Scientist: The target is a YlxR domain-containing protein from unclassified Candidatus Epulonipiscium.

Target sequence: MKDKQELIRVVRSNMGTVSIDFTGKSPGRGAYICNNLDCLQRAIKTRGLERSFKTAVPKCIYEELLRQGSV

Starting minibinder: HNLLYDAARAAGGDRELLLELMSEVADEIYRRYRDDPQKLEDLQMDMILEFFRLQGIPPPAVIPGPDRDELKSPADFARQTRENMLEAIALAQ

Co-folded model of the target and the binder:
């Protein structure tokens, strides 16, 4: 059990590009997902990122999020 | 200061009044932290999570955050806070 925050910021730029924001400083609209498999799977199943961003989210973003949560 | 606690007391269990009062709290937060976007986002997330705690329901897997390109005034942050709270409620369903 960790004391630290384990949220991942995903950002949609004003150009519509979706990326994972490792710096916390990227401009654009953010959304946060807790960094564990249950949260990621729930977010995928509910289409939470697409619903929040109101745009398509590339599969590679989901694949990268799952890699971050598995390490 | 306990601006969120005061808003919860004033709302008295009225969800829509609570959302309105929290939007007013967001306006004040922006006035205090306008030069610190990460702090603004952190505090908005805290407000959203506190809303779910006060309602006794679990928050959604995805927590919406503000659009930093649209944070140009206290009114912008207040509006986005209300919009993101409503979005979080919809995502939690």
């Amino acid at each position: 059990m960790k004391d630290k925050q384990e949220l991942i910021r995903v950002v949609r730029s004003n150009m519509g590009t979706v990326s994972i924001d490792f710096t916390g400083k990227s401009p654009g609209r953010g959304a946060y997902i807790c960094n564990n498999l249950d949260c990621l799977q729930r977010a995928i199943k509910t289409r939470g990122l697409e619903r929040s961003f109101k745009t398509a989210v590339p599969k590679c973003i989901y694949e990268e999020l799952l890699r971050q949560g598995s390490v | 200061h306990n601006l969120l606690y005061d808003a919860a007391r004033a709302a008295g269990g009225d969800r829509e009044l609570l959302l309105e009062l929290m939007s007013e709290v967001a306006d004040e937060i922006y006035r205090r932290y306008r030069d610190d976007p990460q702090k603004l986002e952190d505090l908005q997330m805290d407000m959203i999570l506190e809303f779910f705690r006060l309602q006794g329901i679990p928050p959604p897997a995805v927590i919406p955050g503000p659009d930093r390109d649209e944070l140009k005034s206290p009114a912008d942050f207040a509006r986005q806070t209300r919009e993101n709270m409503l979005e979080a409620i919809a995502l939690a369903q």

All structures and binding outcomes here come from computation, not measurement.

The first step swaps the binder's glutamate 87 to leucine. What does that do?

Colleague: Glu87, in helix 4, forms a salt bridge with target Arg29 and a hydrogen bond with target Ser52. The swap is predicted to strengthen binding, and this becomes the working design. Leucine gives up both bonds but still rests against Ser52, so a compact nonpolar contact may be worth more here than the polar pairing.

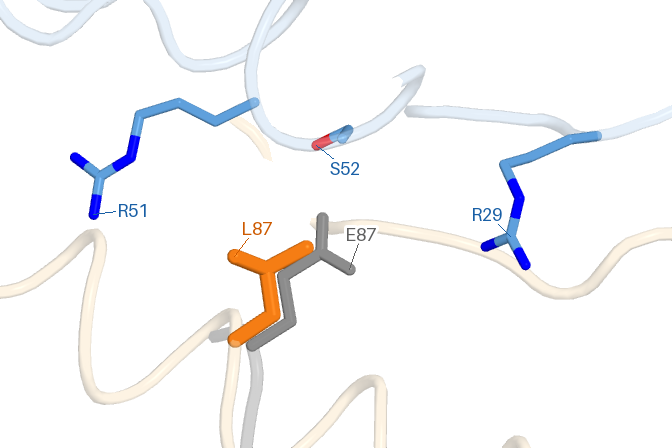
Glutamate 87 to leucine near target Arg29, Arg51 and Ser52, with the old side chain gray, the new one orange and target residues blue. Here and below, any dashes link polar atoms that lie close in one sampled model; a bond that most other predictions lack is treated as absent in the text.

Scientist: What about alanine 61 to lysine?

Colleague: This loop alanine touches target Cys39, Arg42 and Ala43. The ranking hardly moves, so alanine stays. Lysine still reaches Cys39 and Ala43, and its charge sits near Arg42 without an evident net cost.

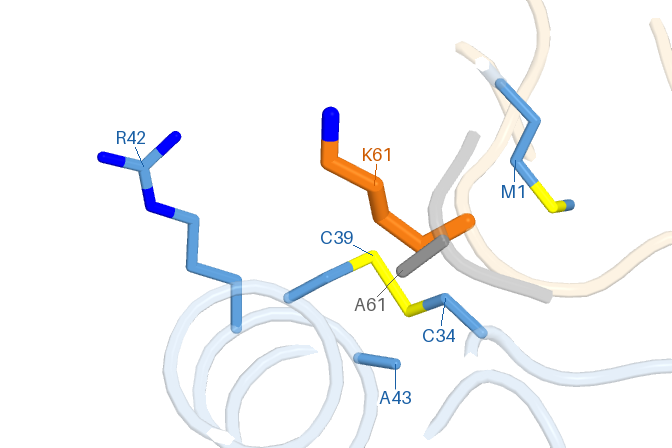
Alanine 61 to lysine, with target Cys39, Arg42 and Ala43.

Scientist: And glutamate 41 to arginine?

Colleague: Glu41, in helix 3, makes a salt bridge to target Arg9 and a hydrogen bond to target Tyr32. The calculation disfavors the swap. Arginine bonds to the target's Gly24 backbone, but probably pays for replacing attraction to Arg9 with repulsion.

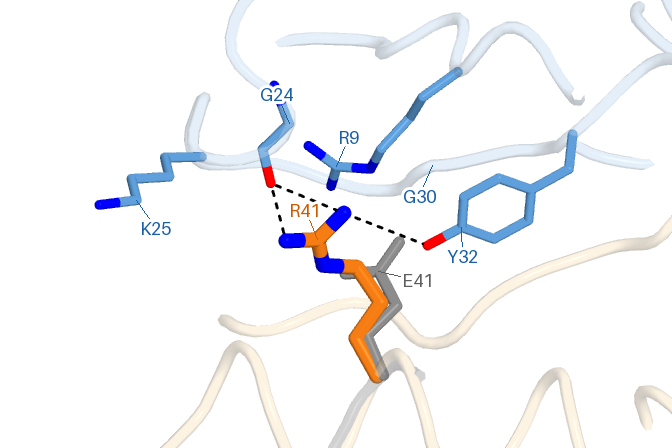
Glutamate 41 to arginine, with target Arg9, Gly24 and Tyr32.

Scientist: How do leucine 17 to lysine and proline 59 to alanine fare together?

Colleague: Leu17, in helix 2, has no lasting contact with the target, and Pro59, in a loop, only grazes target Arg42. The predicted effect is positive, and both join the working design. Neither new residue makes a steady contact in this step, so the interface doesn't explain the gain, and neither can be credited alone.

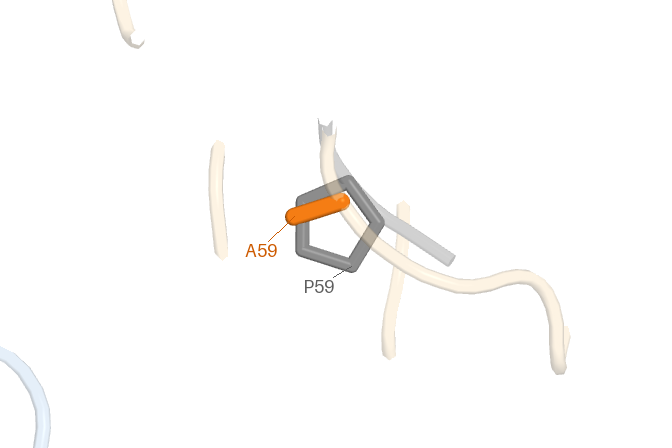
Proline 59 to alanine, with no target residue close enough to be drawn.

Scientist: What happens with glycine 65 to aspartate?

Colleague: Gly65 lies in the binder's strand, bonding through its backbone to target Arg29 and Gly30. This ranks far worse. Aspartate keeps those bonds and pairs with target Arg9, but presses against target Gly30 and Tyr32, while binder Glu41 loses its hold on Tyr32. There seems to be little room for a side chain, even one of suitable charge.

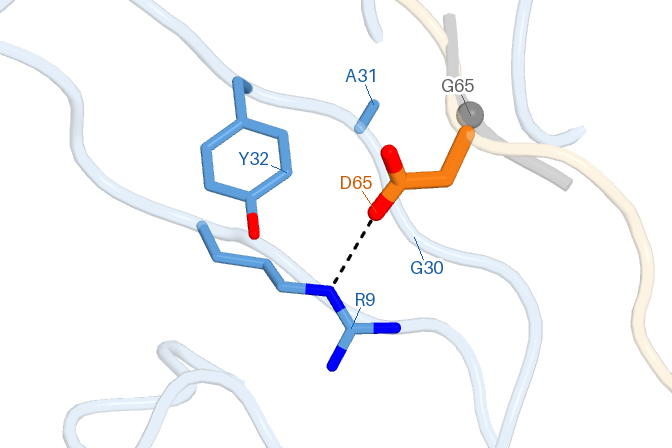
Glycine 65 to aspartate, with target Arg9, Gly30 and Tyr32.

Scientist: Asparagine 84 to lysine?

Colleague: Asn84, in helix 4, just brushes target Arg29. Binding is predicted to weaken. Lysine puts a positive charge beside that arginine, and binder Gly65 loses its bond to it, so repulsion is a likely cause.

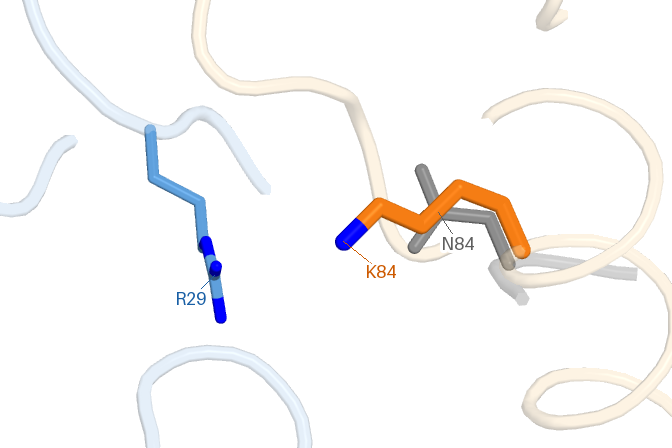
Asparagine 84 to lysine, with target Arg29.

Scientist: Along that helix, what does leucine 91 to tyrosine do?

Colleague: Leu91 lies against target Gly48 and Arg51. The predicted effect is negative. Tyrosine adds hydrogen bonds to Gly48 and target Ser52, but gives up the nonpolar fit against Gly48. The ring may suit this surface less well than leucine does.

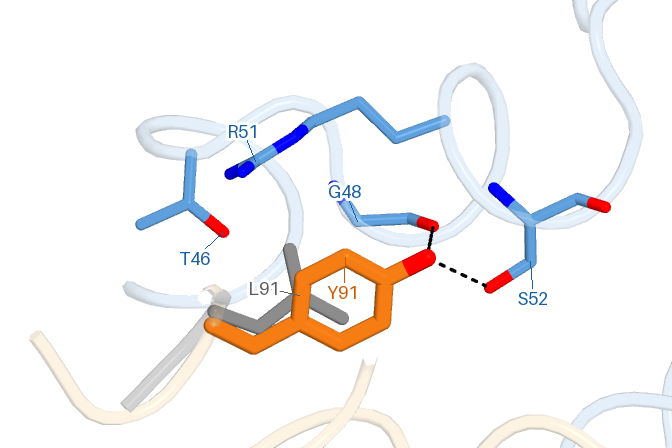
Leucine 91 to tyrosine, with target Gly48, Arg51 and Ser52.

Scientist: And proline 66 to valine?

Colleague: Pro66, in the strand, shares a backbone hydrogen bond with target Gly30. Valine is favored by the calculation and enters the working design. That bond remains, while binder Arg68 settles against target Arg9 and binder Asn84 bonds to target Arg29. Valine is well suited to strands, so it may position its neighbors better.

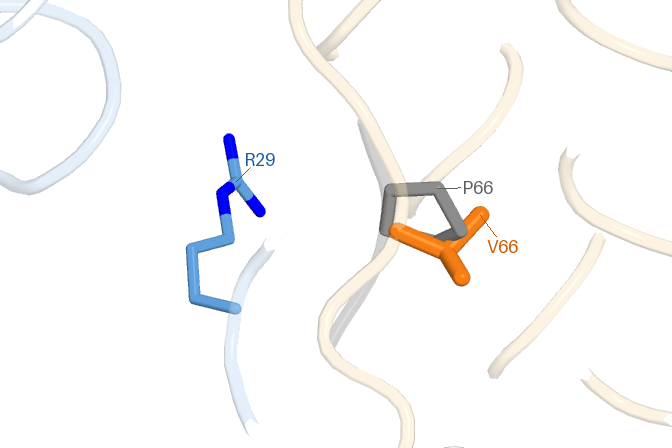
Proline 66 to valine, with target Arg29.

Scientist: Returning to position 87, what about leucine 87 to tyrosine?

Colleague: Leu87 now nestles against target Arg51 and Ser52. The swap ranks worse. Tyrosine reaches target Lys54 and bonds to the Arg51 backbone, but binder Asp67 loses its salt bridge with target Arg12. Since leucine outranks both glutamate and tyrosine, a moderate nonpolar side chain appears to fit best.

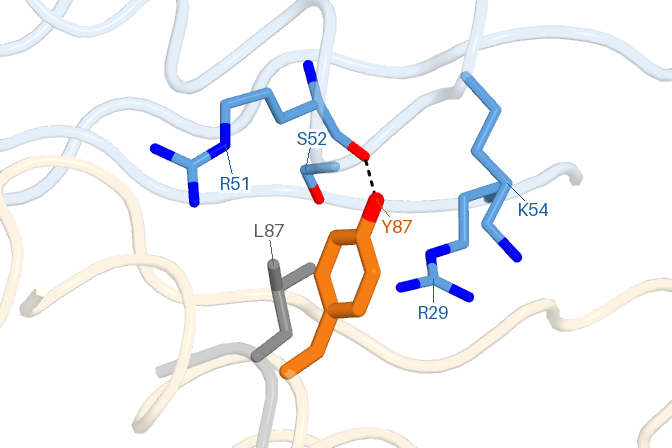
Leucine 87 to tyrosine, with target Arg51, Ser52 and Lys54.

Scientist: Suppose we combine methionine 45 to aspartate with aspartate 67 to tryptophan?

Colleague: Met45, in helix 3, covers target Lys4, Leu7 and Tyr32. Asp67, in a loop, pairs with target Arg12 and leans on target Arg29. The calculation strongly disfavors the pair. Asp45 bridges to Lys4 but leaves Leu7 and Tyr32, while Trp67 touches Arg29 and target Lys54 but drops the Arg12 bridge. Either loss could be responsible.

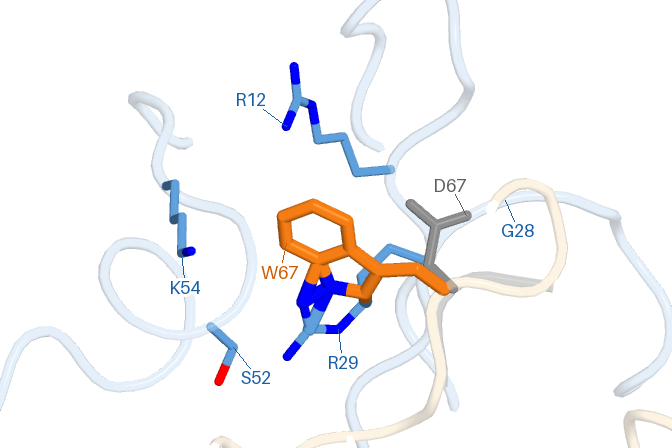
Aspartate 67 to tryptophan, with target Arg12, Arg29 and Lys54.

Scientist: What comes of glutamine 38 to glutamate?

Colleague: Gln38, in helix 3, only skims target Gly24 and Lys25. The predicted effect is about neutral, and glutamine stays. Glutamate does form a salt bridge with Lys25, but at the edge of an interface, water may compete away much of its benefit.

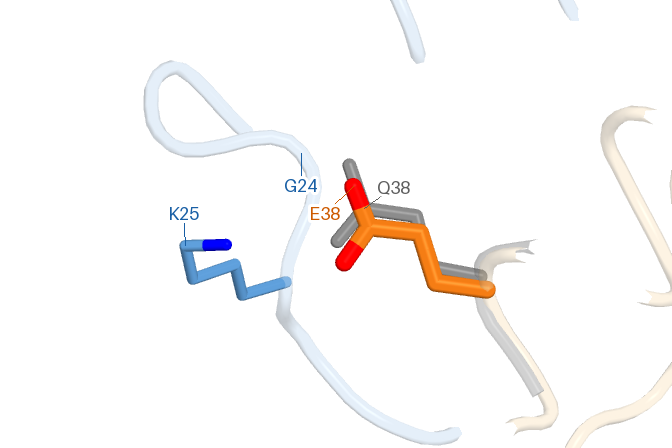
Glutamine 38 to glutamate, with target Gly24 and Lys25.

Scientist: And the reverse chemistry, glutamate 41 to glutamine?

Colleague: Glu41 still holds target Arg9 and Tyr32. This swap is predicted to weaken binding. Glutamine hydrogen bonds to Arg9 and the target's Gly24 backbone, but has no salt bridge and loses Tyr32. Since the shape is so similar, the negative charge probably matters.

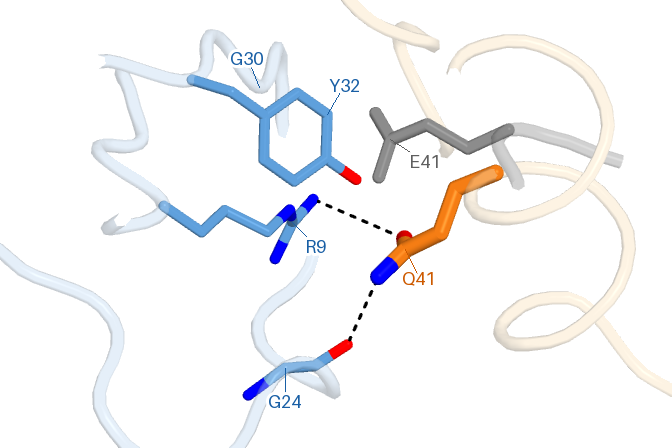
Glutamate 41 to glutamine, with target Arg9, Gly24 and Tyr32.

Scientist: What if glutamate 41 to glutamine comes with proline 60 to asparagine?

Colleague: Glu41 has those same partners, and Pro60, in a loop, bonds through its backbone to target Lys2. Together the swaps rank much worse. Gln41 keeps Tyr32 this time but loses Arg9, and Asn60 trades Lys2 for contact with target Arg42. The drop exceeds that for glutamine alone, suggesting that Pro60 helps, perhaps by stiffening the loop.

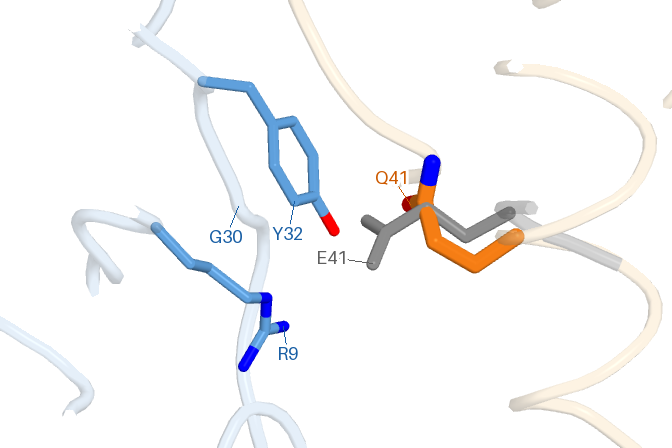
Glutamate 41 to glutamine, with target Arg9, Gly30 and Tyr32.

Scientist: How about glutamine 38 to tyrosine plus alanine 59 to valine?

Colleague: Gln38 is just within reach of target Gly24 and Lys25, and the Ala59 backbone now bonds to target Lys2. The pair is disfavored by the calculation. Tyr38 lies against Lys25, and Val59 exchanges the Lys2 bond for contact with target Met1. Binder Glu41 also sits less closely on target Tyr32. The added bulk may shift existing contacts, though neither swap is isolated.

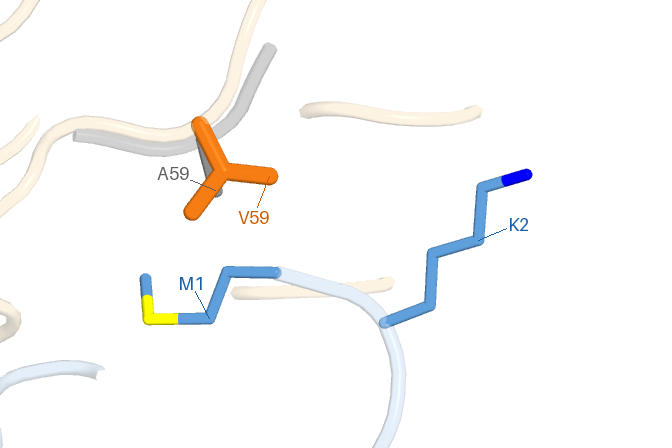
Alanine 59 to valine, with target Met1 and Lys2.

Scientist: And aspartate 67 to glutamate with arginine 68 to tyrosine?

Colleague: Asp67 engages target Arg12 and Arg29. Arg68, in the same loop, bonds to the target's backbone at Gly24, Ser26 and Gly28 and rests against target Arg9 and Pro27. The predicted effect is strongly negative. Glu67 preserves the aspartate's contacts, but Tyr68 makes no stable ones, and binder Val66 loses its bond to target Gly30. Losing arginine's grip on the target loop is the likelier cause, although the swaps come together.

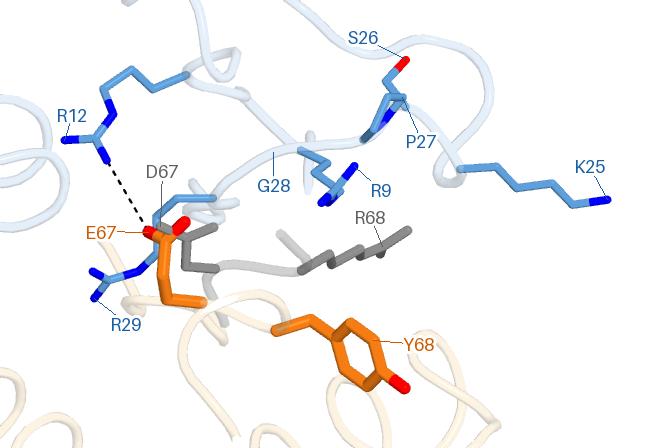
Arginine 68 to tyrosine and aspartate 67 to glutamate, with target Arg9, Arg12, Ser26, Pro27, Gly28 and Arg29.

Scientist: What does methionine 45 to isoleucine do?

Colleague: Met45 spans target Lys4, Leu7 and Tyr32. The ranking is essentially unchanged, and methionine remains. Isoleucine misses Leu7 but keeps the others, which suggests some latitude among nonpolar side chains.

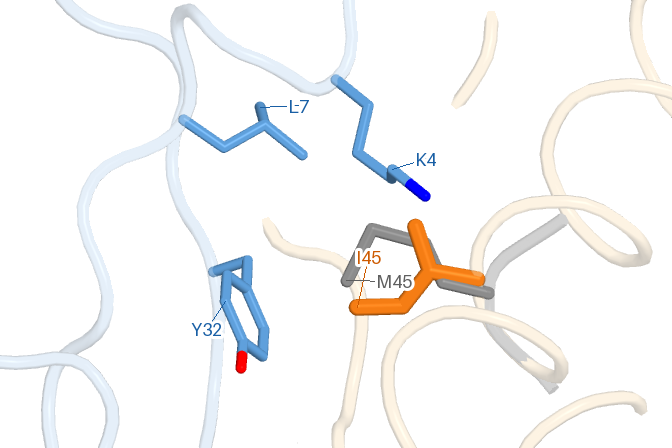
Methionine 45 to isoleucine, with target Lys4, Leu7 and Tyr32.

Scientist: Isoleucine 63 to asparagine?

Colleague: Ile63, in the strand, pairs backbone to backbone with target Tyr32. The design ranks worse. That bond survives, and only binder Leu91 slips from target Gly48, so the contacts explain little. Asparagine's lower preference for strands may contribute.

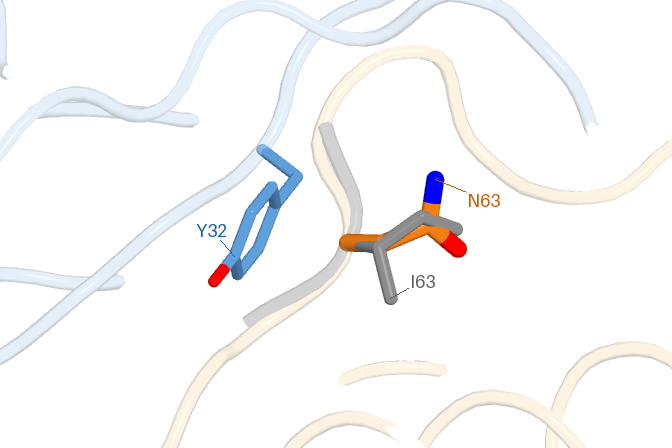
Isoleucine 63 to asparagine, with target Tyr32.

Scientist: What about aspartate 69 to serine alongside leucine 91 to tryptophan?

Colleague: Asp69, in a loop, lightly touches target Asn14, Pro27 and Gly28, while Leu91 sits against target Gly48 and Arg51. Binding is predicted to weaken greatly. Ser69 only grazes Gly28, Trp91 shifts from Gly48 to target Ser52, and binder Asp67 loses its bridge to target Arg12. A poor fit for rings at 91 would agree with the tyrosine result, but serine may share the blame.

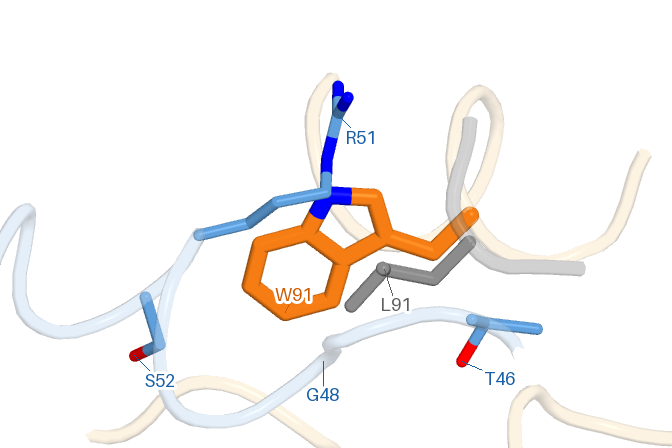
Leucine 91 to tryptophan, with target Gly48, Arg51 and Ser52.

Scientist: And glutamate 41 to methionine with valine 66 to threonine?

Colleague: Glu41 bonds to target Arg9 and Tyr32, and Val66 to the target's Gly30 backbone. The calculation heavily disfavors this combination. Met41 scarcely reaches Tyr32, Thr66 loses the backbone bond, and binder Asp67 and Arg68 shed contacts too. The missing charge at 41 fits the earlier steps, but threonine's part can't be separated out.

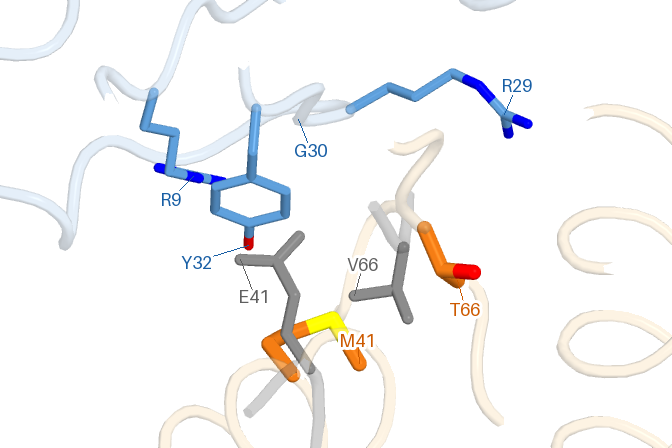
Glutamate 41 to methionine and valine 66 to threonine, with target Arg9, Arg29, Gly30 and Tyr32.

Scientist: Which design comes out best overall?

Colleague: The working design carrying glutamate 87 to leucine, leucine 17 to lysine, proline 59 to alanine and proline 66 to valine. It ranks far better than the start, and its interface is predicted with confidence.

Final sequence: HNLLYDAARAAGGDREKLLELMSEVADEIYRRYRDDPQKLEDLQMDMILEFFRLQGIPAPAVIPGVDRDELKSPADFARQTRENMLLAIALAQ

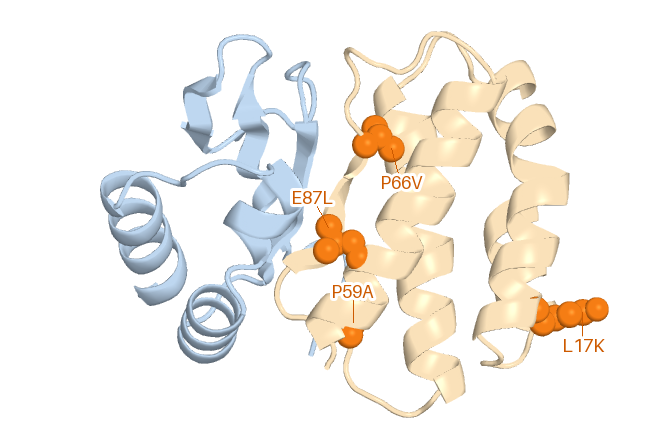
The whole final complex, with the target pale blue, the binder pale orange and side chains that differ from the start as orange spheres.

Scientist: So what does this target want from a binder?

Colleague: The predictions favor a binder strand paired with target Gly30 and Tyr32, with isoleucine at 63, glycine at 65 and valine at 66. Binder Val62 sits against target Ile33, Ala43, Gly48 and Leu49, though no step tests it.

Around that strand, acidic residues meet the target's positive charges. Binder Glu41 with target Arg9 is the best supported pairing, while binder Asp67 meets target Arg12, and binder Asp42 and Asp46 meet target Lys4. Binder Arg68 appears to hold the target's loop backbone, and Pro60 seems worth keeping. The predictions also favor leucines at binder positions 87 and 91, by target Arg51, and accept methionine or isoleucine at 45.

They argue against positive charge at 41 or 84, a neutral residue at 41, asparagine at 63, aspartate at 65, and aromatic rings at 87 or 91. An extra salt bridge or hydrogen bond brings no predicted gain here when it disturbs the surrounding fit.